Side-chain swaps in a nanobody designed against a HicA-like toxin

The target is a HicA-like toxin, with the sequence: MPKRTEVIKKIEKAAKAHHMSFTIKRRGSNHDIYTLDGLMVPVGRHVEFTQRYAETVYKECETKLGKGWWR

The starting nanobody, numbered sequentially along its chain, is: QVQLQESGGGLVQAGGSLTLSCAVSGLTSDDNSVGWFRQAPGKEREFVAAISLALGVSYYTDSVKGRFTISRDNAKNTVFLQMNSLKPEDTAVYYCAAAENVLFSEIHREDKYQYWGQGTQVTVSS

All structures and binding outcomes described here are computed predictions, not measurements.

The first candidate makes the swap D31->S in CDR1, where the binder's aspartate only grazes target T56. The predicted effect is neutral, and the starting design remains the baseline. Serine makes no lasting contact, so the aspartate appears to contribute little in this setting.

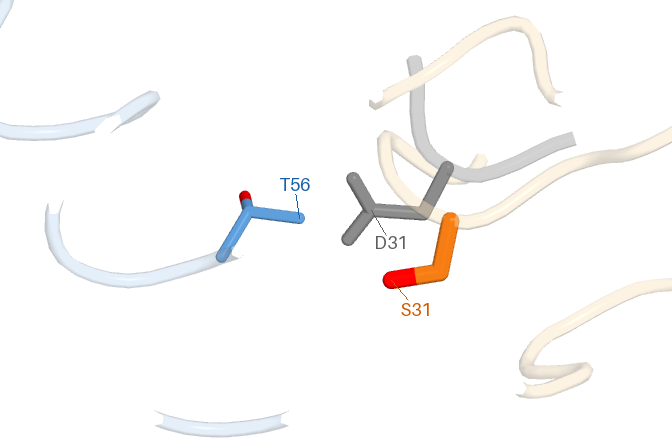
D31->S near target T56, with the old side chain in gray, the new one in orange and target residues in blue. These views use one predicted model apiece and draw its polar contacts as dashes; a bond that most other predictions lack is treated as absent in the text.

Y59->A/L103->H/F104->L alters CDR2 and CDR3 together. Binder Y59 rests on target M40 and binder L103 on target E60, while binder F104 covers target P42 and hydrogen-bonds to E60 through the backbone. This candidate comes out behind in the prediction, with no reliable placement on the target. Losing nonpolar surface is a plausible cause, but the swaps cannot be judged separately.

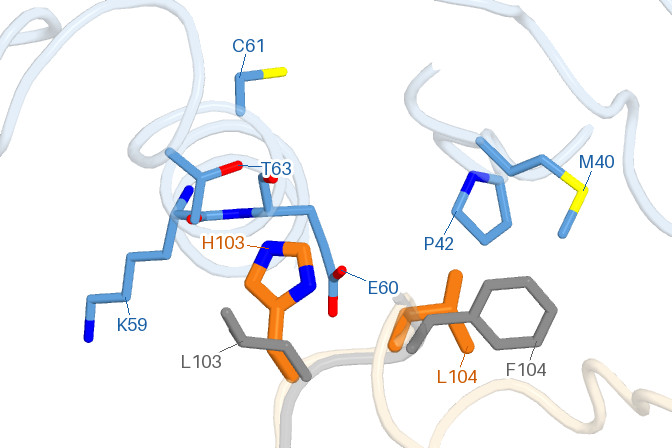
L103->H/F104->L overlaid on the baseline pose, near target M40, P42 and E60.

Binder V57, in CDR2, lies against H31 and P42 on the target's strands. With V57->F, the nanobody is predicted to bind worse. Its position becomes uncertain, possibly because the phenyl ring needs more room than this site offers.

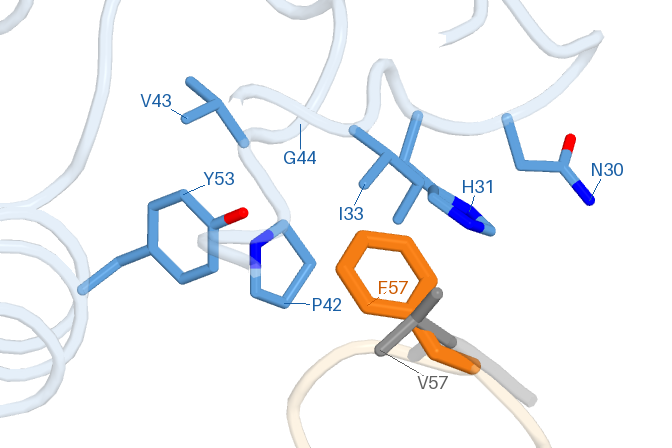
V57->F among target residues including H31, I33 and P42.

V57->L replaces the same valine, between target H31 and P42, with a side chain one carbon longer. The predicted effect is negative, and no dependable pose emerges. Since leucine is also aliphatic, size or shape seems a likelier problem than chemistry.

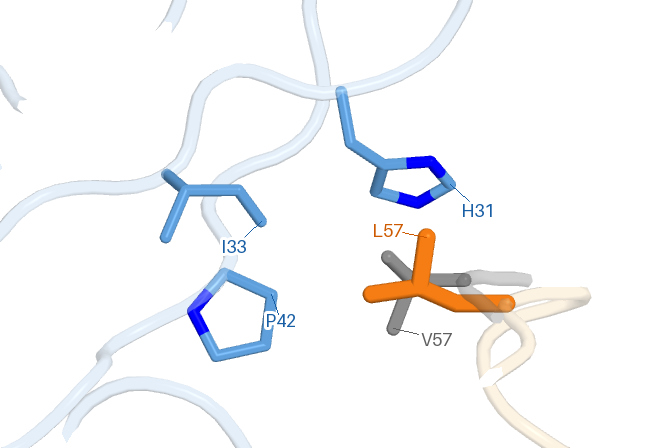
V57->L beside target H31, I33 and P42.

F104->W enlarges the CDR3 ring that covers target P42, in the residue whose backbone bonds to target E60. The swap is predicted to be damaging in this baseline. The complex is too uncertain to show what the indole touches, so the contacts offer no explanation.

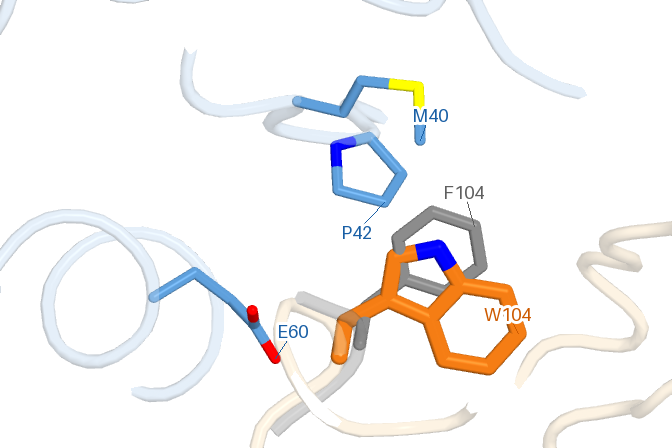
F104->W overlaid on the baseline pose, with target M40, P42 and E60.

The next candidate, L55->F, changes a CDR2 leucine nestled among target P42, Y53, T56 and E60. It comes out behind in the prediction and has no well-defined binding position. A rigid, flat ring may fit poorly where the leucine meets both strand and helix.

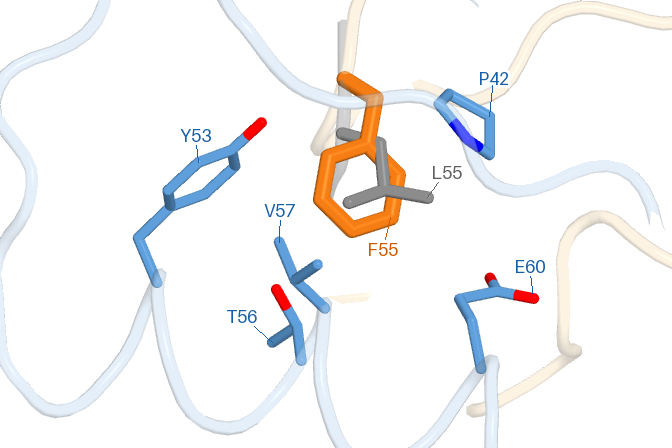
L55->F surrounded by target P42, Y53, T56, V57 and E60.

D30->S/L103->D/F104->R removes the binder's salt bridge to target R52 and puts charges on the CDR3 residues that lie against target E60 and P42. The predicted effect is negative, with no trustworthy pose. An aspartate near E60 could be repelled, and arginine may cover proline less well than phenylalanine does, but neither effect is isolated.

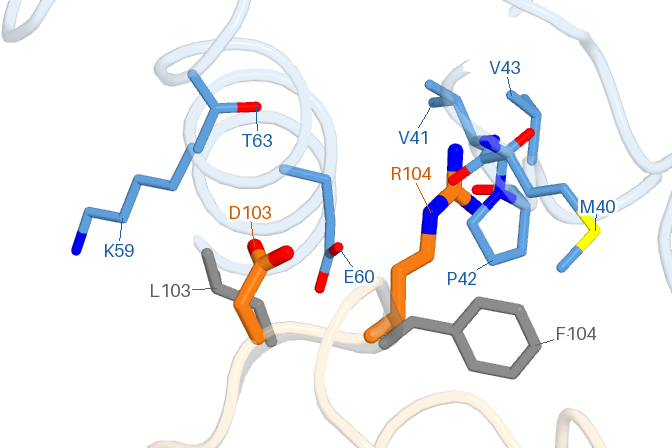
L103->D/F104->R overlaid on the baseline pose, near target P42, K59 and E60.

In A54->Y/V57->L/L103->E, the binder's alanine lightly brushes target Y53 and T56, its valine contacts target H31 and P42, and its leucine contacts target E60. The candidate is predicted to bind worse and cannot be placed with confidence. V57->L is unfavorable even alone, so little can be concluded about the other swaps.

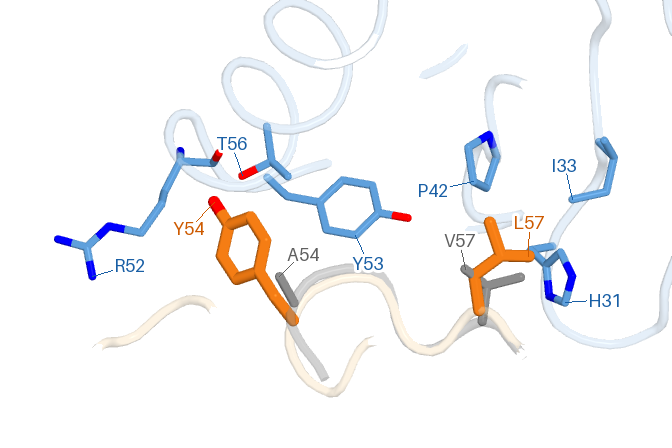
A54->Y/V57->L overlaid on the baseline pose, with target H31, P42, R52, Y53 and T56.

L53->G/A54->I/E110->R changes that CDR2 alanine near target Y53 and T56, along with binder L53 and E110, which have no consistent target contact. It comes out far ahead in the prediction and becomes the baseline. Binder I54 now lies against R52, Y53 and T56 on the target helix, and binder S105 gains a backbone hydrogen bond to target E60. Isoleucine plausibly fills space that alanine leaves empty. The new glycine and arginine stay off the target, but may help indirectly, so the credit belongs to the set.

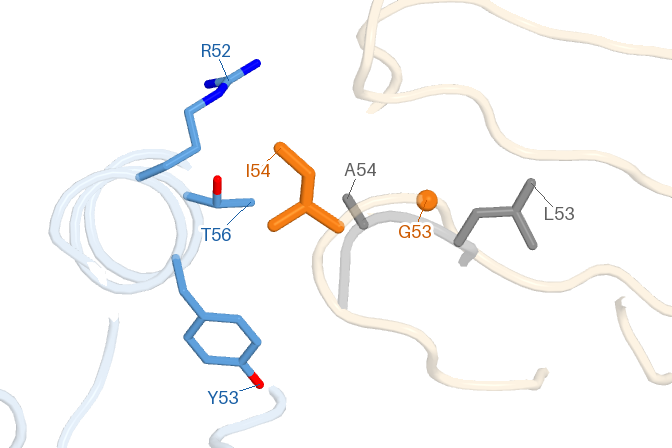
L53->G/A54->I beside target R52, Y53 and T56.

V34->M/S52->H/F104->I combines swaps at two binder positions lacking steady contacts with replacement of the ring over target P42. The predicted effect is strongly negative. Binder I104 touches target P42 and E60 and keeps the backbone bond, H52 skims target T56 and E60, and M34 stays out of contact. However, binder L55 loses target P42, and binder S105 loses its bond to E60. The loops may have shifted, though no single swap can be blamed.

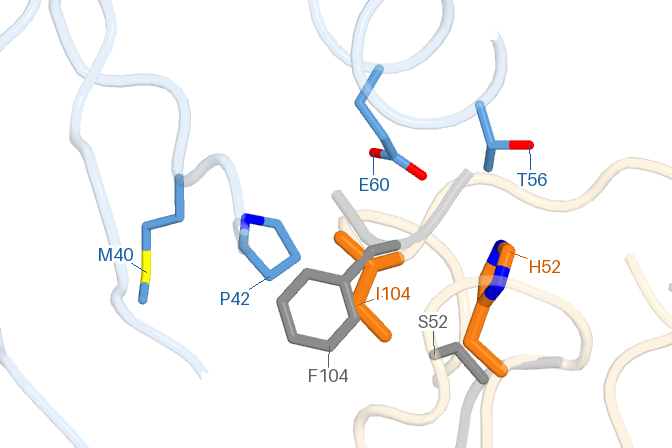
S52->H/F104->I with target M40, P42, T56 and E60.

S52->H is then tried alone, replacing the CDR2 serine that has no regular contact with the target. It is predicted to be advantageous and joins the baseline. The histidine only skims target T56 and E60, but binder L55 gains a backbone hydrogen bond to target Y53, suggesting that the swap helps seat the loop. The preceding loss therefore probably involves V34->M, F104->I or the way the swaps combine.

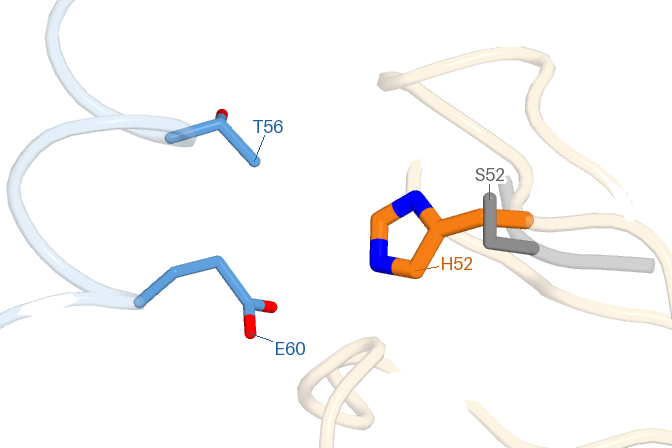
S52->H near target T56 and E60.

I54->Y/G56->F/F104->H changes the binder's isoleucine on target R52, Y53 and T56, its glycine just reaching target H31, and its phenylalanine on target P42. The candidate is predicted to bind far worse, and no reliable complex is found. Two large rings may crowd CDR2, although the more polar residue at binder position 104 could also contribute.

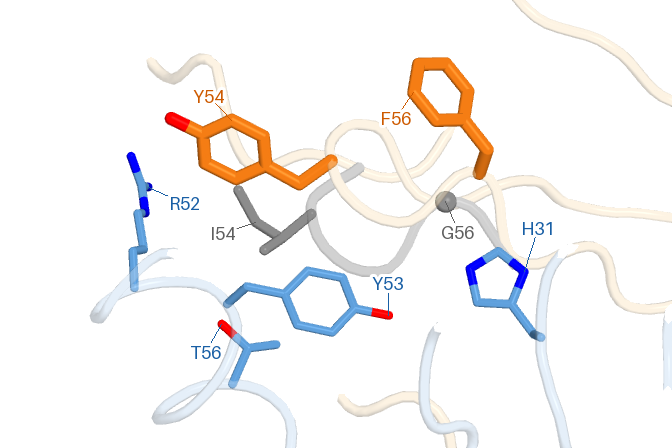
I54->Y/G56->F overlaid on the baseline pose, with target H31, R52, Y53 and T56.

In the current baseline, binder L55 contacts target Y53, T56, V57 and E60 and forms backbone hydrogen bonds with target H31 and Y53. Its replacement by an isomer, L55->I, comes out far behind in the prediction. Isoleucine touches target P42, T56 and E60 and retains the Y53 bond, but loses the H31 bond and the packing against Y53 and V57. A new contact between binder L103 and target K59 does not compensate. Branching closer to the backbone probably spoils the fit, which together with L55->F points to a shape-selective site.

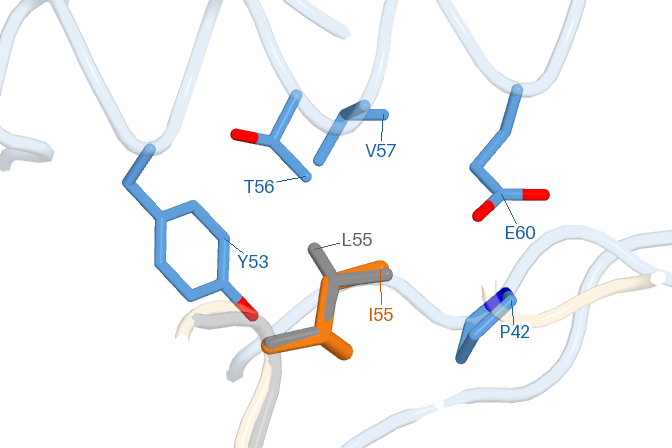
L55->I among target P42, Y53, T56, V57 and E60.

D30->S/A99->V/Q114->D removes the CDR1 aspartate paired with target R52 and alters two CDR3 residues that do not engage the target. The swaps are predicted to be tolerated, with essentially no change, and are not carried forward. None of the new residues makes a lasting contact, but binder D31 now lies against R52 and takes over the salt bridge. The neighboring aspartates appear able to stand in for each other.

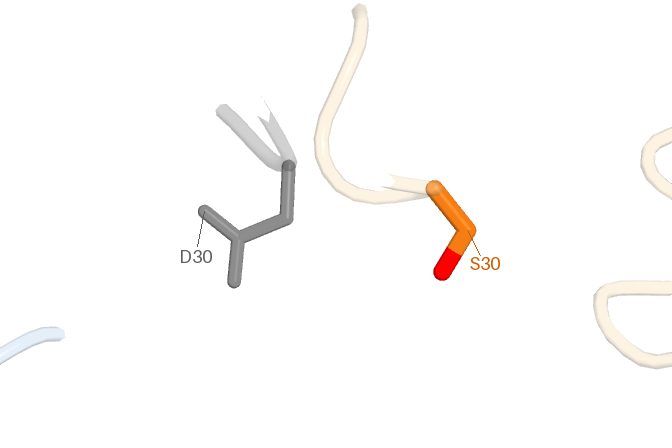
D30->S, with the old binder overlaid on the new pose and no target residue near enough to draw.

D30->S/V57->A/F104->W changes the binder's salt-bridge partner for target R52, its valine on target H31 and P42, and its phenylalanine on P42. This candidate is predicted to bind better and becomes the baseline. Binder S30 only grazes R52 while D31 supplies the bridge, and A57 still contacts H31 and P42. Binder W104 spans target M40 and P42 and keeps the backbone bond to target E60. Binder L103 also reaches target K59, and S105 adds a hydrogen bond to E60. Because F104->W alone is unfavorable in the starting design, its value seems to depend on context. The smaller A57 or the earlier CDR2 swaps may let the indole settle.

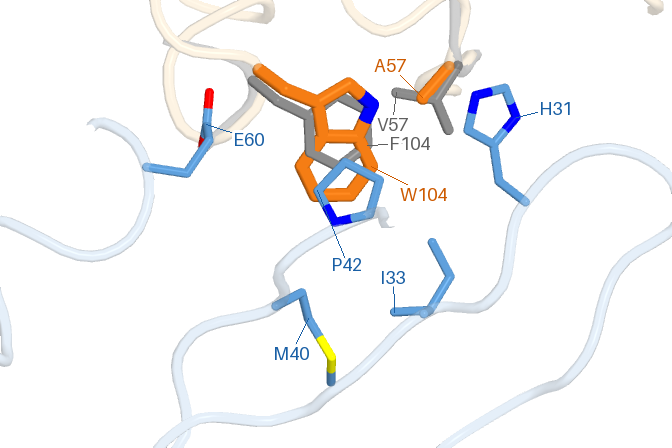
V57->A/F104->W with target H31, I33, M40, P42 and E60.

I54->L/A57->T/W104->F changes the binder residues lying on the target helix at R52, Y53 and T56, on target H31 and P42, and on target M40 and P42, respectively. The combination is predicted to be highly damaging. Binder L54 misses target Y53 and F104 misses M40, although binder Y59 picks up M40 and T57 keeps the alanine's contacts. Also lost are binder L55's bond to target Y53, L103's contact with target K59, and the added bond from S105 to target E60. Both loops seem less well seated, but each swap's share is unknown.

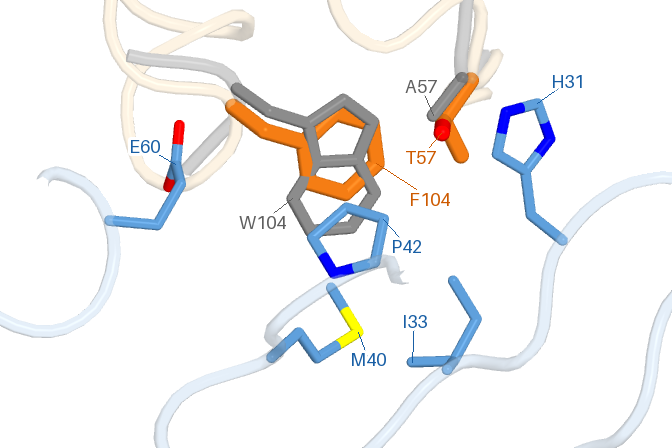
I54->L/A57->T/W104->F, showing positions 57 and 104 with target H31, M40, P42 and E60.

The best design overall carries D30->S/S52->H/L53->G/A54->I/V57->A/F104->W/E110->R. It has a confidently modelled interface and is predicted to bind far better than the starting nanobody.

Its sequence is: QVQLQESGGGLVQAGGSLTLSCAVSGLTSSDNSVGWFRQAPGKEREFVAAIHGILGASYYTDSVKGRFTISRDNAKNTVFLQMNSLKPEDTAVYYCAAAENVLWSEIHRRDKYQYWGQGTQVTVSS

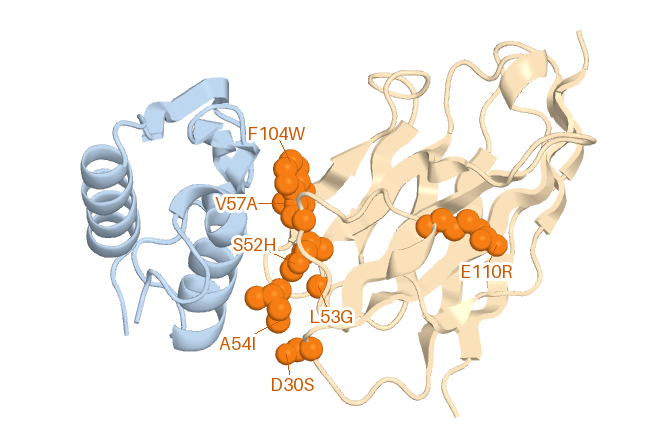
The final complex, with the target in pale blue, the binder in pale orange and side chains that differ from the start as orange spheres.

For this target, the predictions favor closely fitted nonpolar side chains supported by backbone hydrogen bonds. On the target helix, they favor isoleucine at binder position 54, against R52, Y53 and T56, and leucine at 55, whose backbone bonds to target H31 and Y53. Histidine at binder position 52 appears to support that arrangement. On the strands, they favor a small residue at binder 57, over target H31 and P42, together with tryptophan at binder 104, over target M40 and P42. Binder L103 lies along target K59 and E60, W104 and S105 hydrogen-bond to E60, and a CDR1 aspartate pairs with target R52.

The predictions disfavor phenylalanine or isoleucine at binder position 55 and leucine or phenylalanine at 57. Tyrosine at 54, charged or polar residues at 103, and leucine, isoleucine, histidine or arginine at 104 appear only in unfavorable combinations, so the case against each is less certain.